# Designing a minibinder for a DUF6817 domain-containing protein

Target sequence: MKEKFKQLAELGAGDFQHLNGSLTEHLKGTQNILKQWGASDVLQTAGLFHAAYGTAGFDENMVSLDQRKYIAEIIGEEEEALVYLYCSCDRDHVFPQFNKEKSIKFRDRFNETSIEIDDKTLNLFCELTVANELELVLASDDFKKQYGEELLELFRRMDAYLSPQAVKAYREALSDL

Starting binder: MDDDAIFAFFMLLAERLEDMPEDPEDPDEIKKLIRILERILEMLKGMPNSERQEEMIELLEEILEELEEEFEEEEEEQ

Predicted structure:
Amino acid sequence: MKEKFKQLAELGAGDFQHLNGSLTEHLKGTQNILKQWGASDVLQTAGLFHAAYGTAGFDENMVSLDQRKYIAEIIGEEEEALVYLYCSCDRDHVFPQFNKEKSIKFRDRFNETSIEIDDKTLNLFCELTVANELELVLASDDFKKQYGEELLELFRRMDAYLSPQAVKAYREALSDL
Amino acid sequence: MDDDAIFAFFMLLAERLEDMPEDPEDPDEIKKLIRILERILEMLKGMPNSERQEEMIELLEEILEELEEEFEEEEEEQ
Repeated sequence: MKEKFKQLAELGAGDFQHLNGSLTEHLKGTQNILKQWGASDVLQTAGLFHAAYGTAGFDENMVSLDQRKYIAEIIGEEEEALVYLYCSCDRDHVFPQFNKEKSIKFRDRFNETSIEIDDKTLNLFCELTVANELELVLASDDFKKQYGEELLELFRRMDAYLSPQAVKAYREALSDL
Repeated sequence: MDDDAIFAFFMLLAERLEDMPEDPEDPDEIKKLIRILERILEMLKGMPNSERQEEMIELLEEILEELEEEFEEEEEEQ
């Protein structure tokens, strides 16, 4: 049984790493960063699948929104809910609120509604955001040069929601700006 | 989304399933795994034909056959 799952993964890994290597490396890298920070299995899985429905500003989705039920059964309901929250986030509406508003009001860009989320979910969202963006910073000097100052400013506004490991990591990665 | 991005997503799903407990004793857990794999198989069959897609379908069908046999054996023991 486990050997056949390994064969399935090897078939999927054929030449896709060469053709889609940067996306796959980014997704696995995000998961590994979260693992290094001691994140739960829920958050690590959300890191691996965080682009499933696409994200604001990057329109490459892997599956359609009508497949959410199937994804939830495969990766877990709590994991899929976090993936959806991350993908649906209207970043231009939500990110400016950190450290400027007393409560953060999420906007779902897929259905254009506003929702309130609890502090635990907000902590998970922020941790995932920093892990995702830091993977790109660490993987690309061009990305770091272009976006590093903006990201540092954003992450500082998220400090109250982040683990000590995440705070240490982003300050080290962005210290030379 | 191109076909290689879809295969990368299915490969990541397969890795997630590999981390599940290897030896479920409960027939309900075996049945749940069968349902999950059947849905992955349907997604693969909905993709454009390719040699890689066909090999993944065949392997997944073999896995499902083994799980269905195991499910029937566990159900008979009850």

All structures and outcomes here are computed predictions, and none has been tested experimentally.

## 1. p.Met11Phe

Binder Met11 lies in helix 1 and has no reliable contacts, since the starting design cannot be placed confidently. What does an aromatic ring do here?

The calculation is indifferent. Phe11 rests against target Gly12, Ala13 and Thr24, but the starting design remains the running best.

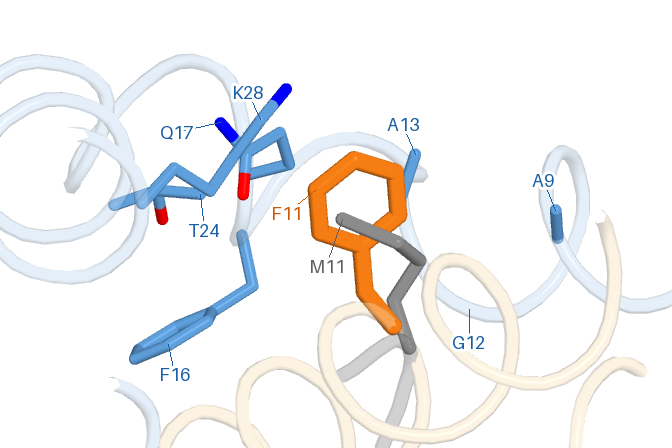
p.Met11Phe near target Gly12, Ala13 and Thr24, with the old side chain gray, the new one orange and target residues blue. Dashes in these pictures mark polar contacts in a single prediction; the discussion ignores those that don't recur across predictions.

## 2. p.Lys32Arg

Binder Lys32, in helix 2, likewise has no established partner. Does swapping one positive side chain for another matter?

The mutant performs about the same in silico and is set aside. Its placement is still uncertain.

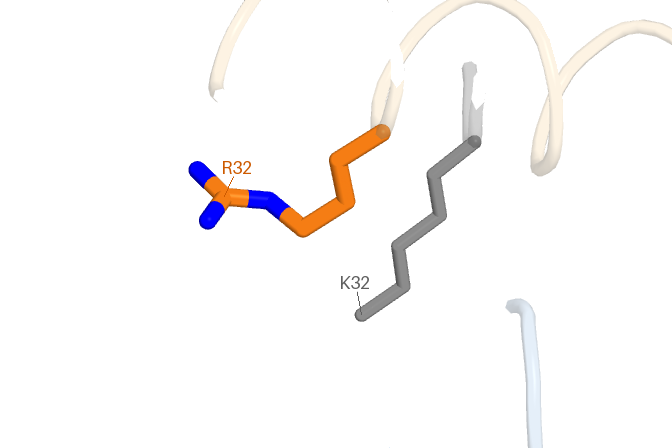
p.Lys32Arg, with no target residue close enough to draw.

## 3. p.Asp4Glu

No contact can be assigned to binder Asp4, early in helix 1. What follows from lengthening this acid?

The prediction hardly moves. No dependable binding mode emerges, and Asp4 stays.

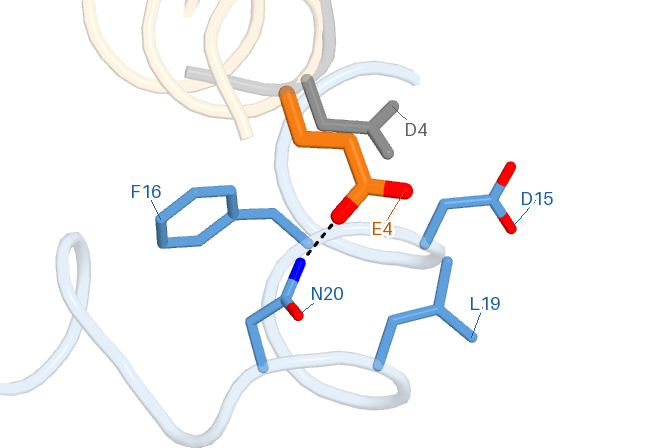
p.Asp4Glu near target Asp15, Phe16, Leu19 and Asn20.

## 4. p.Ala8Gly

Binder Ala8, in helix 1, has no defined contacts either. Does its methyl group count?

The mutant is level with the running best and is not kept. With neither design docked convincingly, this says little about the position.

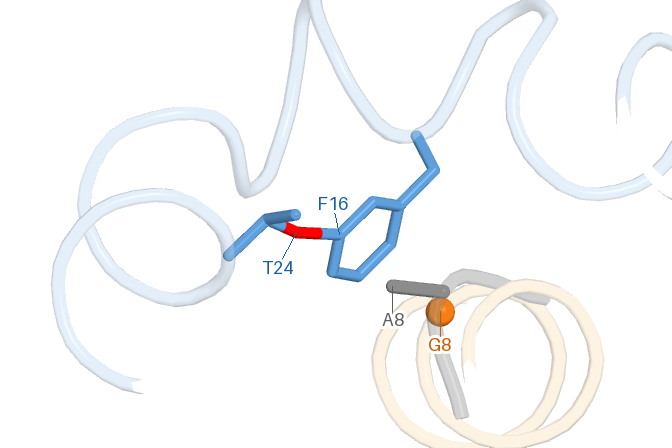
p.Ala8Gly near target Phe16 and Thr24.

## 5. p.Ala5Tyr

Binder Ala5, also in helix 1, has no known partner. How does a large polar aromatic fare?

The calculation shows no real preference. The binder's position stays unresolved, and Ala5 is retained.

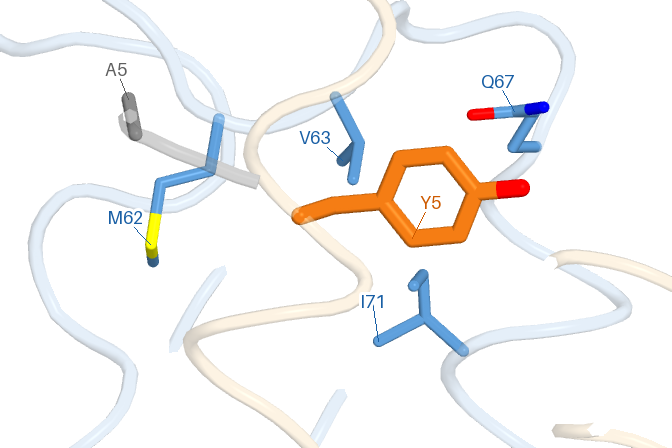
p.Ala5Tyr near target Met62, Val63, Gln67 and Ile71, with the old binder laid onto the new pose.

## 6. p.Arg16Phe

Binder Arg16 has no trustworthy contacts. What happens when this helix 1 charge becomes a hydrophobic ring?

The modelled interface improves, and the mutant becomes the running best. Phe16 nestles against target Thr45, Phe49 and Ile75. This largely nonpolar patch probably suits a ring better than a charge, giving the binder an anchor.

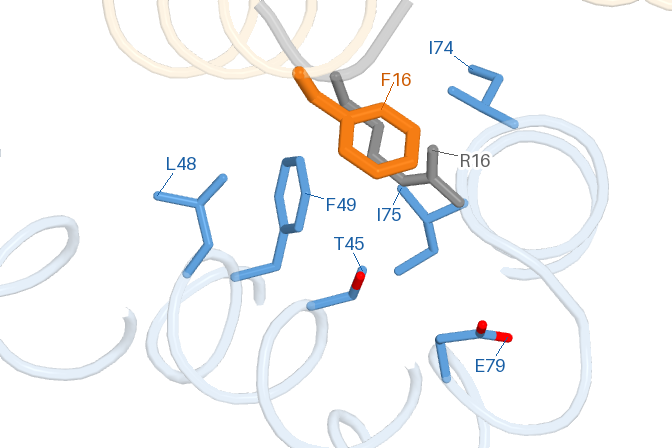
p.Arg16Phe beside target Thr45, Phe49 and Ile75.

## 7. p.Ile40Arg

Binder Ile40, in helix 2, lies against target Ile74. Can arginine take its place?

The mutant is expected to be a much weaker binder and is dropped. It no longer docks reliably, plausibly because a charge is costly to bury between hydrophobic surfaces.

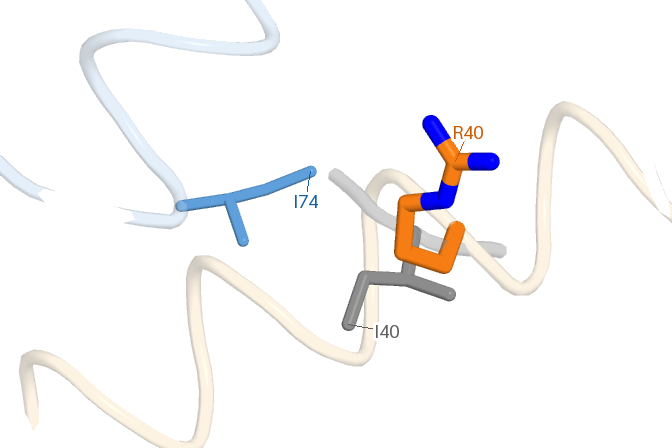
p.Ile40Arg beside target Ile74.

## 8. p.Arg52Gly

Binder Arg52, in helix 3, leans on target Leu11. What is the effect of removing its side chain?

The mutant underperforms in silico, so Arg52 stays. The placement becomes uncertain: glycine cannot cover Leu11 and may also loosen the helix.

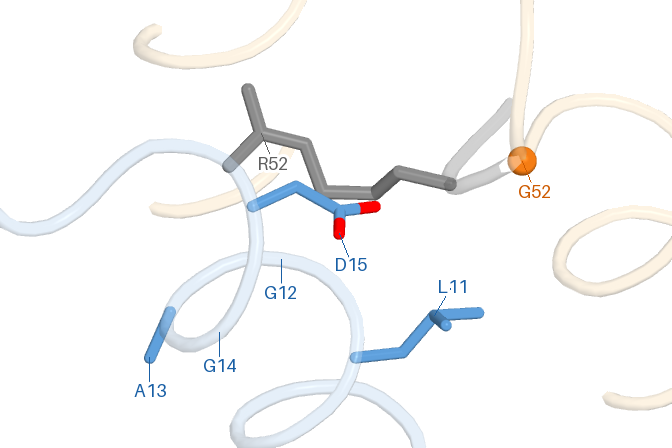
p.Arg52Gly near target Leu11 and Gly12.

## 9. p.Leu12Met

Binder Leu12, in helix 1, touches target Met62. How does a longer, unbranched side chain compare?

The calculation disfavors it, and Leu12 stays. Met12 reaches target Thr24, Leu27, Leu48 and Phe49, and binder Glu66 meets target Met1. However, binder Asp4 and Ala8 leave target Phe16, and binder Phe7 leaves target Gly12. The extra reach may displace the start of helix 1.

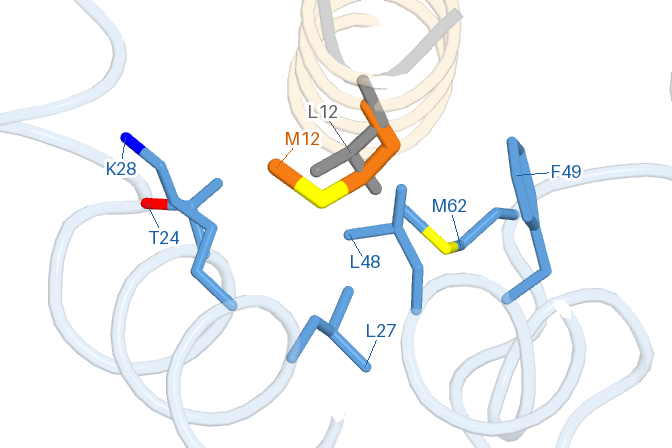
p.Leu12Met among target Thr24, Leu27, Leu48, Phe49 and Met62.

## 10. p.Phe9Asp

Binder Phe9, in helix 1, sits among target Phe49, Met62, Val63 and Ile71. What does a small acid do there?

The modelled interface deteriorates sharply, and the mutation is discarded. No convincing arrangement remains, probably because aspartate underfills this greasy pocket and brings a charge into it.

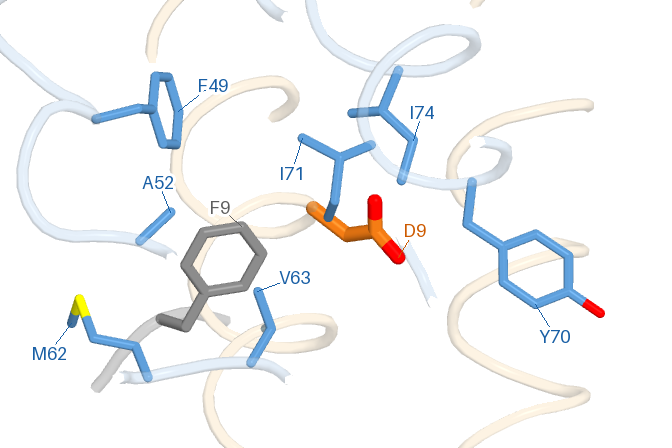
p.Phe9Asp among target Phe49, Met62, Val63 and Ile71, with the mutant laid onto the earlier pose.

## 11. p.Leu59Ser

Binder Leu59, in helix 3, contacts target Lys4, Gln7 and Leu8. Does a small polar residue change things?

The outcome is about even, and Leu59 stays. Ser59 only grazes target Lys4, Leu8 and Leu11, while binder Phe7 picks up target Phe16 and binder Glu18 picks up target Lys6. These gains may offset the lost packing.

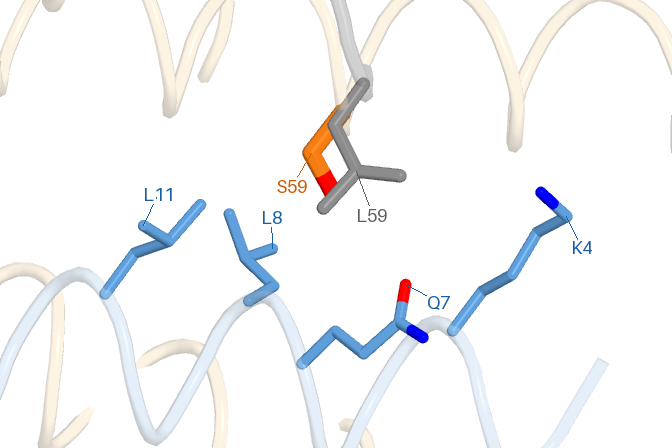
p.Leu59Ser near target Lys4, Gln7, Leu8 and Leu11.

## 12. p.Glu15Arg

Binder Glu15, in helix 1, forms a salt bridge with target Lys28. What does reversing its charge do?

The mutant is strongly disfavored by the calculation and is not kept. The binder loses its well-defined position, likely because attraction to Lys28 turns into repulsion.

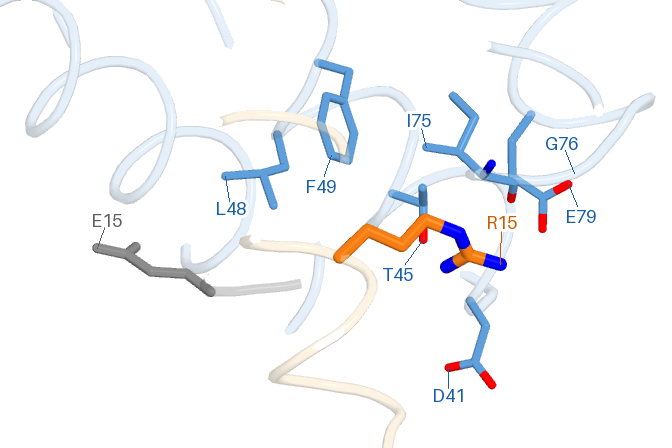
p.Glu15Arg near target Asp41, Thr45 and Glu79, with the mutant laid onto the earlier pose.

## 13. p.Ala8Val

In the running best, binder Ala8 touches target Phe16. How does a branched side chain fare?

Predicted binding is essentially unchanged, so Ala8 remains. Val8 contacts target Asn20 and Met62, and binder Leu12 shifts from target Met62 to Phe49. The contacts seem to be traded without net benefit.

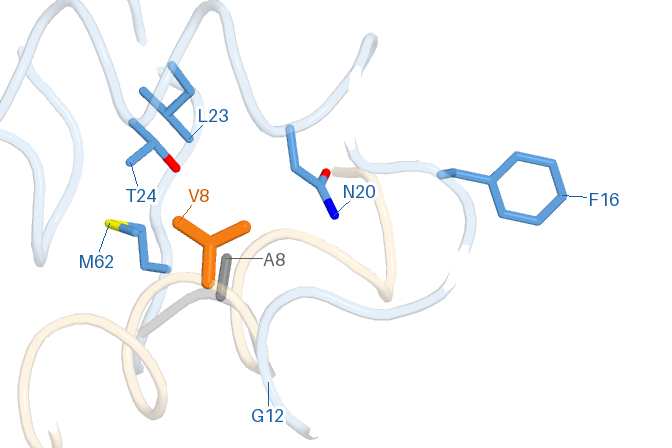
p.Ala8Val near target Phe16, Asn20 and Met62.

## 14. p.Glu66Leu

Binder Glu66, in helix 3, makes a salt bridge with target Lys4. What if leucine replaces it?

The two designs perform similarly in silico, and Glu66 stays. Leu66 still lies against Lys4, although binder Leu59 loses that lysine and binder Ile63 loses target Met1. This salt bridge appears dispensable, perhaps because nonpolar contact with the lysine's stem compensates.

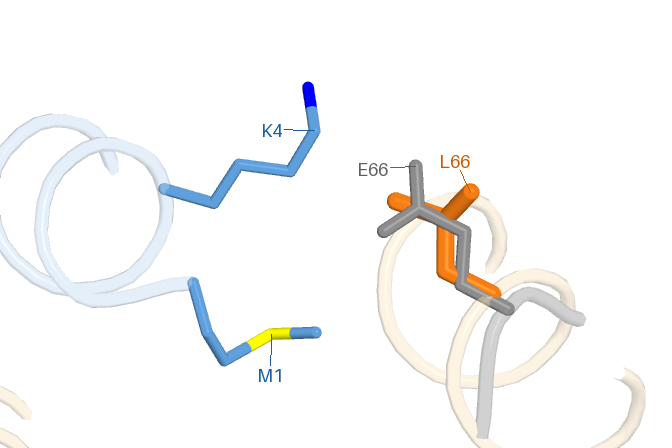
p.Glu66Leu beside target Met1 and Lys4.

## 15. p.Ala5Arg

Binder Ala5 now just brushes target Phe16, Asn61 and Met62. What does a long, positive side chain do here?

The mutant is expected to be a stronger binder and becomes the running best. Arg5 packs against target Glu60, forms a salt bridge with it and hydrogen-bonds to the backbone of target Asn61. Binder Glu18 also meets target Lys6. Arginine's reach and charge probably suit this loop; the earlier tyrosine, tested in an undocked design, is not a direct comparison.

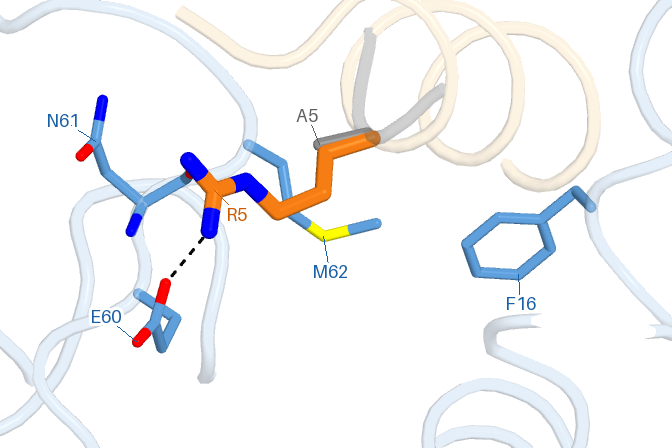
p.Ala5Arg beside target Glu60, Asn61 and Met62.

## 16. p.Leu12Phe

Binder Leu12 still rests on target Met62. How does an aromatic ring compare?

The mutant underperforms badly in silico, and Leu12 is retained. Phe12 keeps Met62 and adds target Thr24 and Leu27, but binder Glu18 loses target Lys6, and binder Glu22 loses its salt bridge with target Lys2. As with methionine, reaching farther seems to disturb the seating of helix 1.

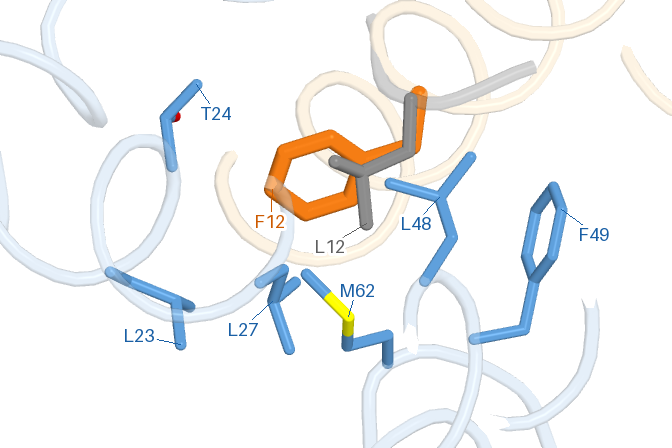
p.Leu12Phe among target Thr24, Leu27 and Met62.

## 17. p.Ile36Gln

Binder Ile36, in helix 2, packs against target Ile74. What happens with a polar amide instead?

The modelled interface improves greatly, and the mutation is kept. Gln36 hydrogen-bonds to the backbone of target Ile74. Binder Arg5 gains target Met62, while binder Leu12 loses it and binder Leu17 loses target Phe5. The directional bond may help fix helix 2 in place, though the contacts do not fully explain so large a gain.

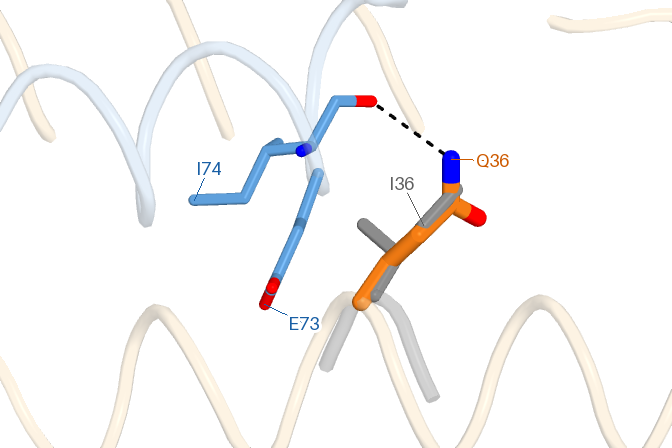
p.Ile36Gln beside target Glu73 and Ile74.

## The final design

The best design overall carries p.Ala5Arg + p.Arg16Phe + p.Ile36Gln. It far outperforms the start in silico, and its interface is predicted with confidence.

Final binder: MDDDRIFAFFMLLAEFLEDMPEDPEDPDEIKKLIRQLERILEMLKGMPNSERQEEMIELLEEILEELEEEFEEEEEEQ

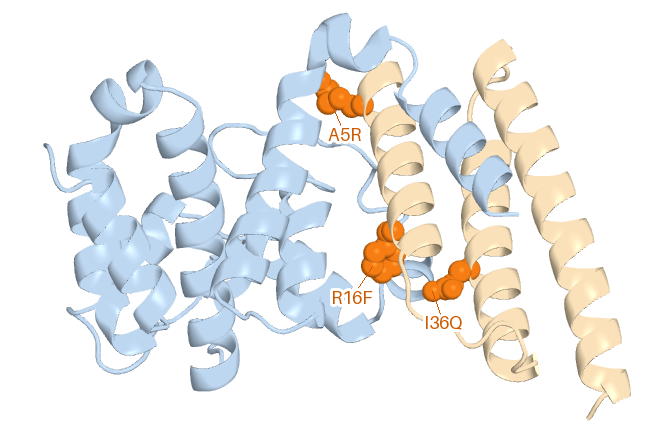
The final complex, with the target pale blue, the binder pale orange and the mutated side chains as orange spheres.

## What this target wants from a binder

The predictions favor a hydrophobic center, with binder Phe9 and Phe16 both meeting target Phe49 and binder Ile40 covering target Ile74. At binder position 12, leucine is preferred to methionine or phenylalanine, despite their additional contacts.

Around this center, they favor matched polar groups: binder Arg5 for target Glu60 and the Asn61 backbone, binder Glu15 for target Lys28, and binder Gln36 for the backbone of target Ile74. In helix 3, binder position 52 does better with a side chain covering target Leu11, whereas positions 59 and 66 tolerate the substitutions tried.

The calculation argues against charged residues at binder positions 9, 16 and 40, a positive charge at 15, longer or bulkier side chains at 12, and glycine at 52.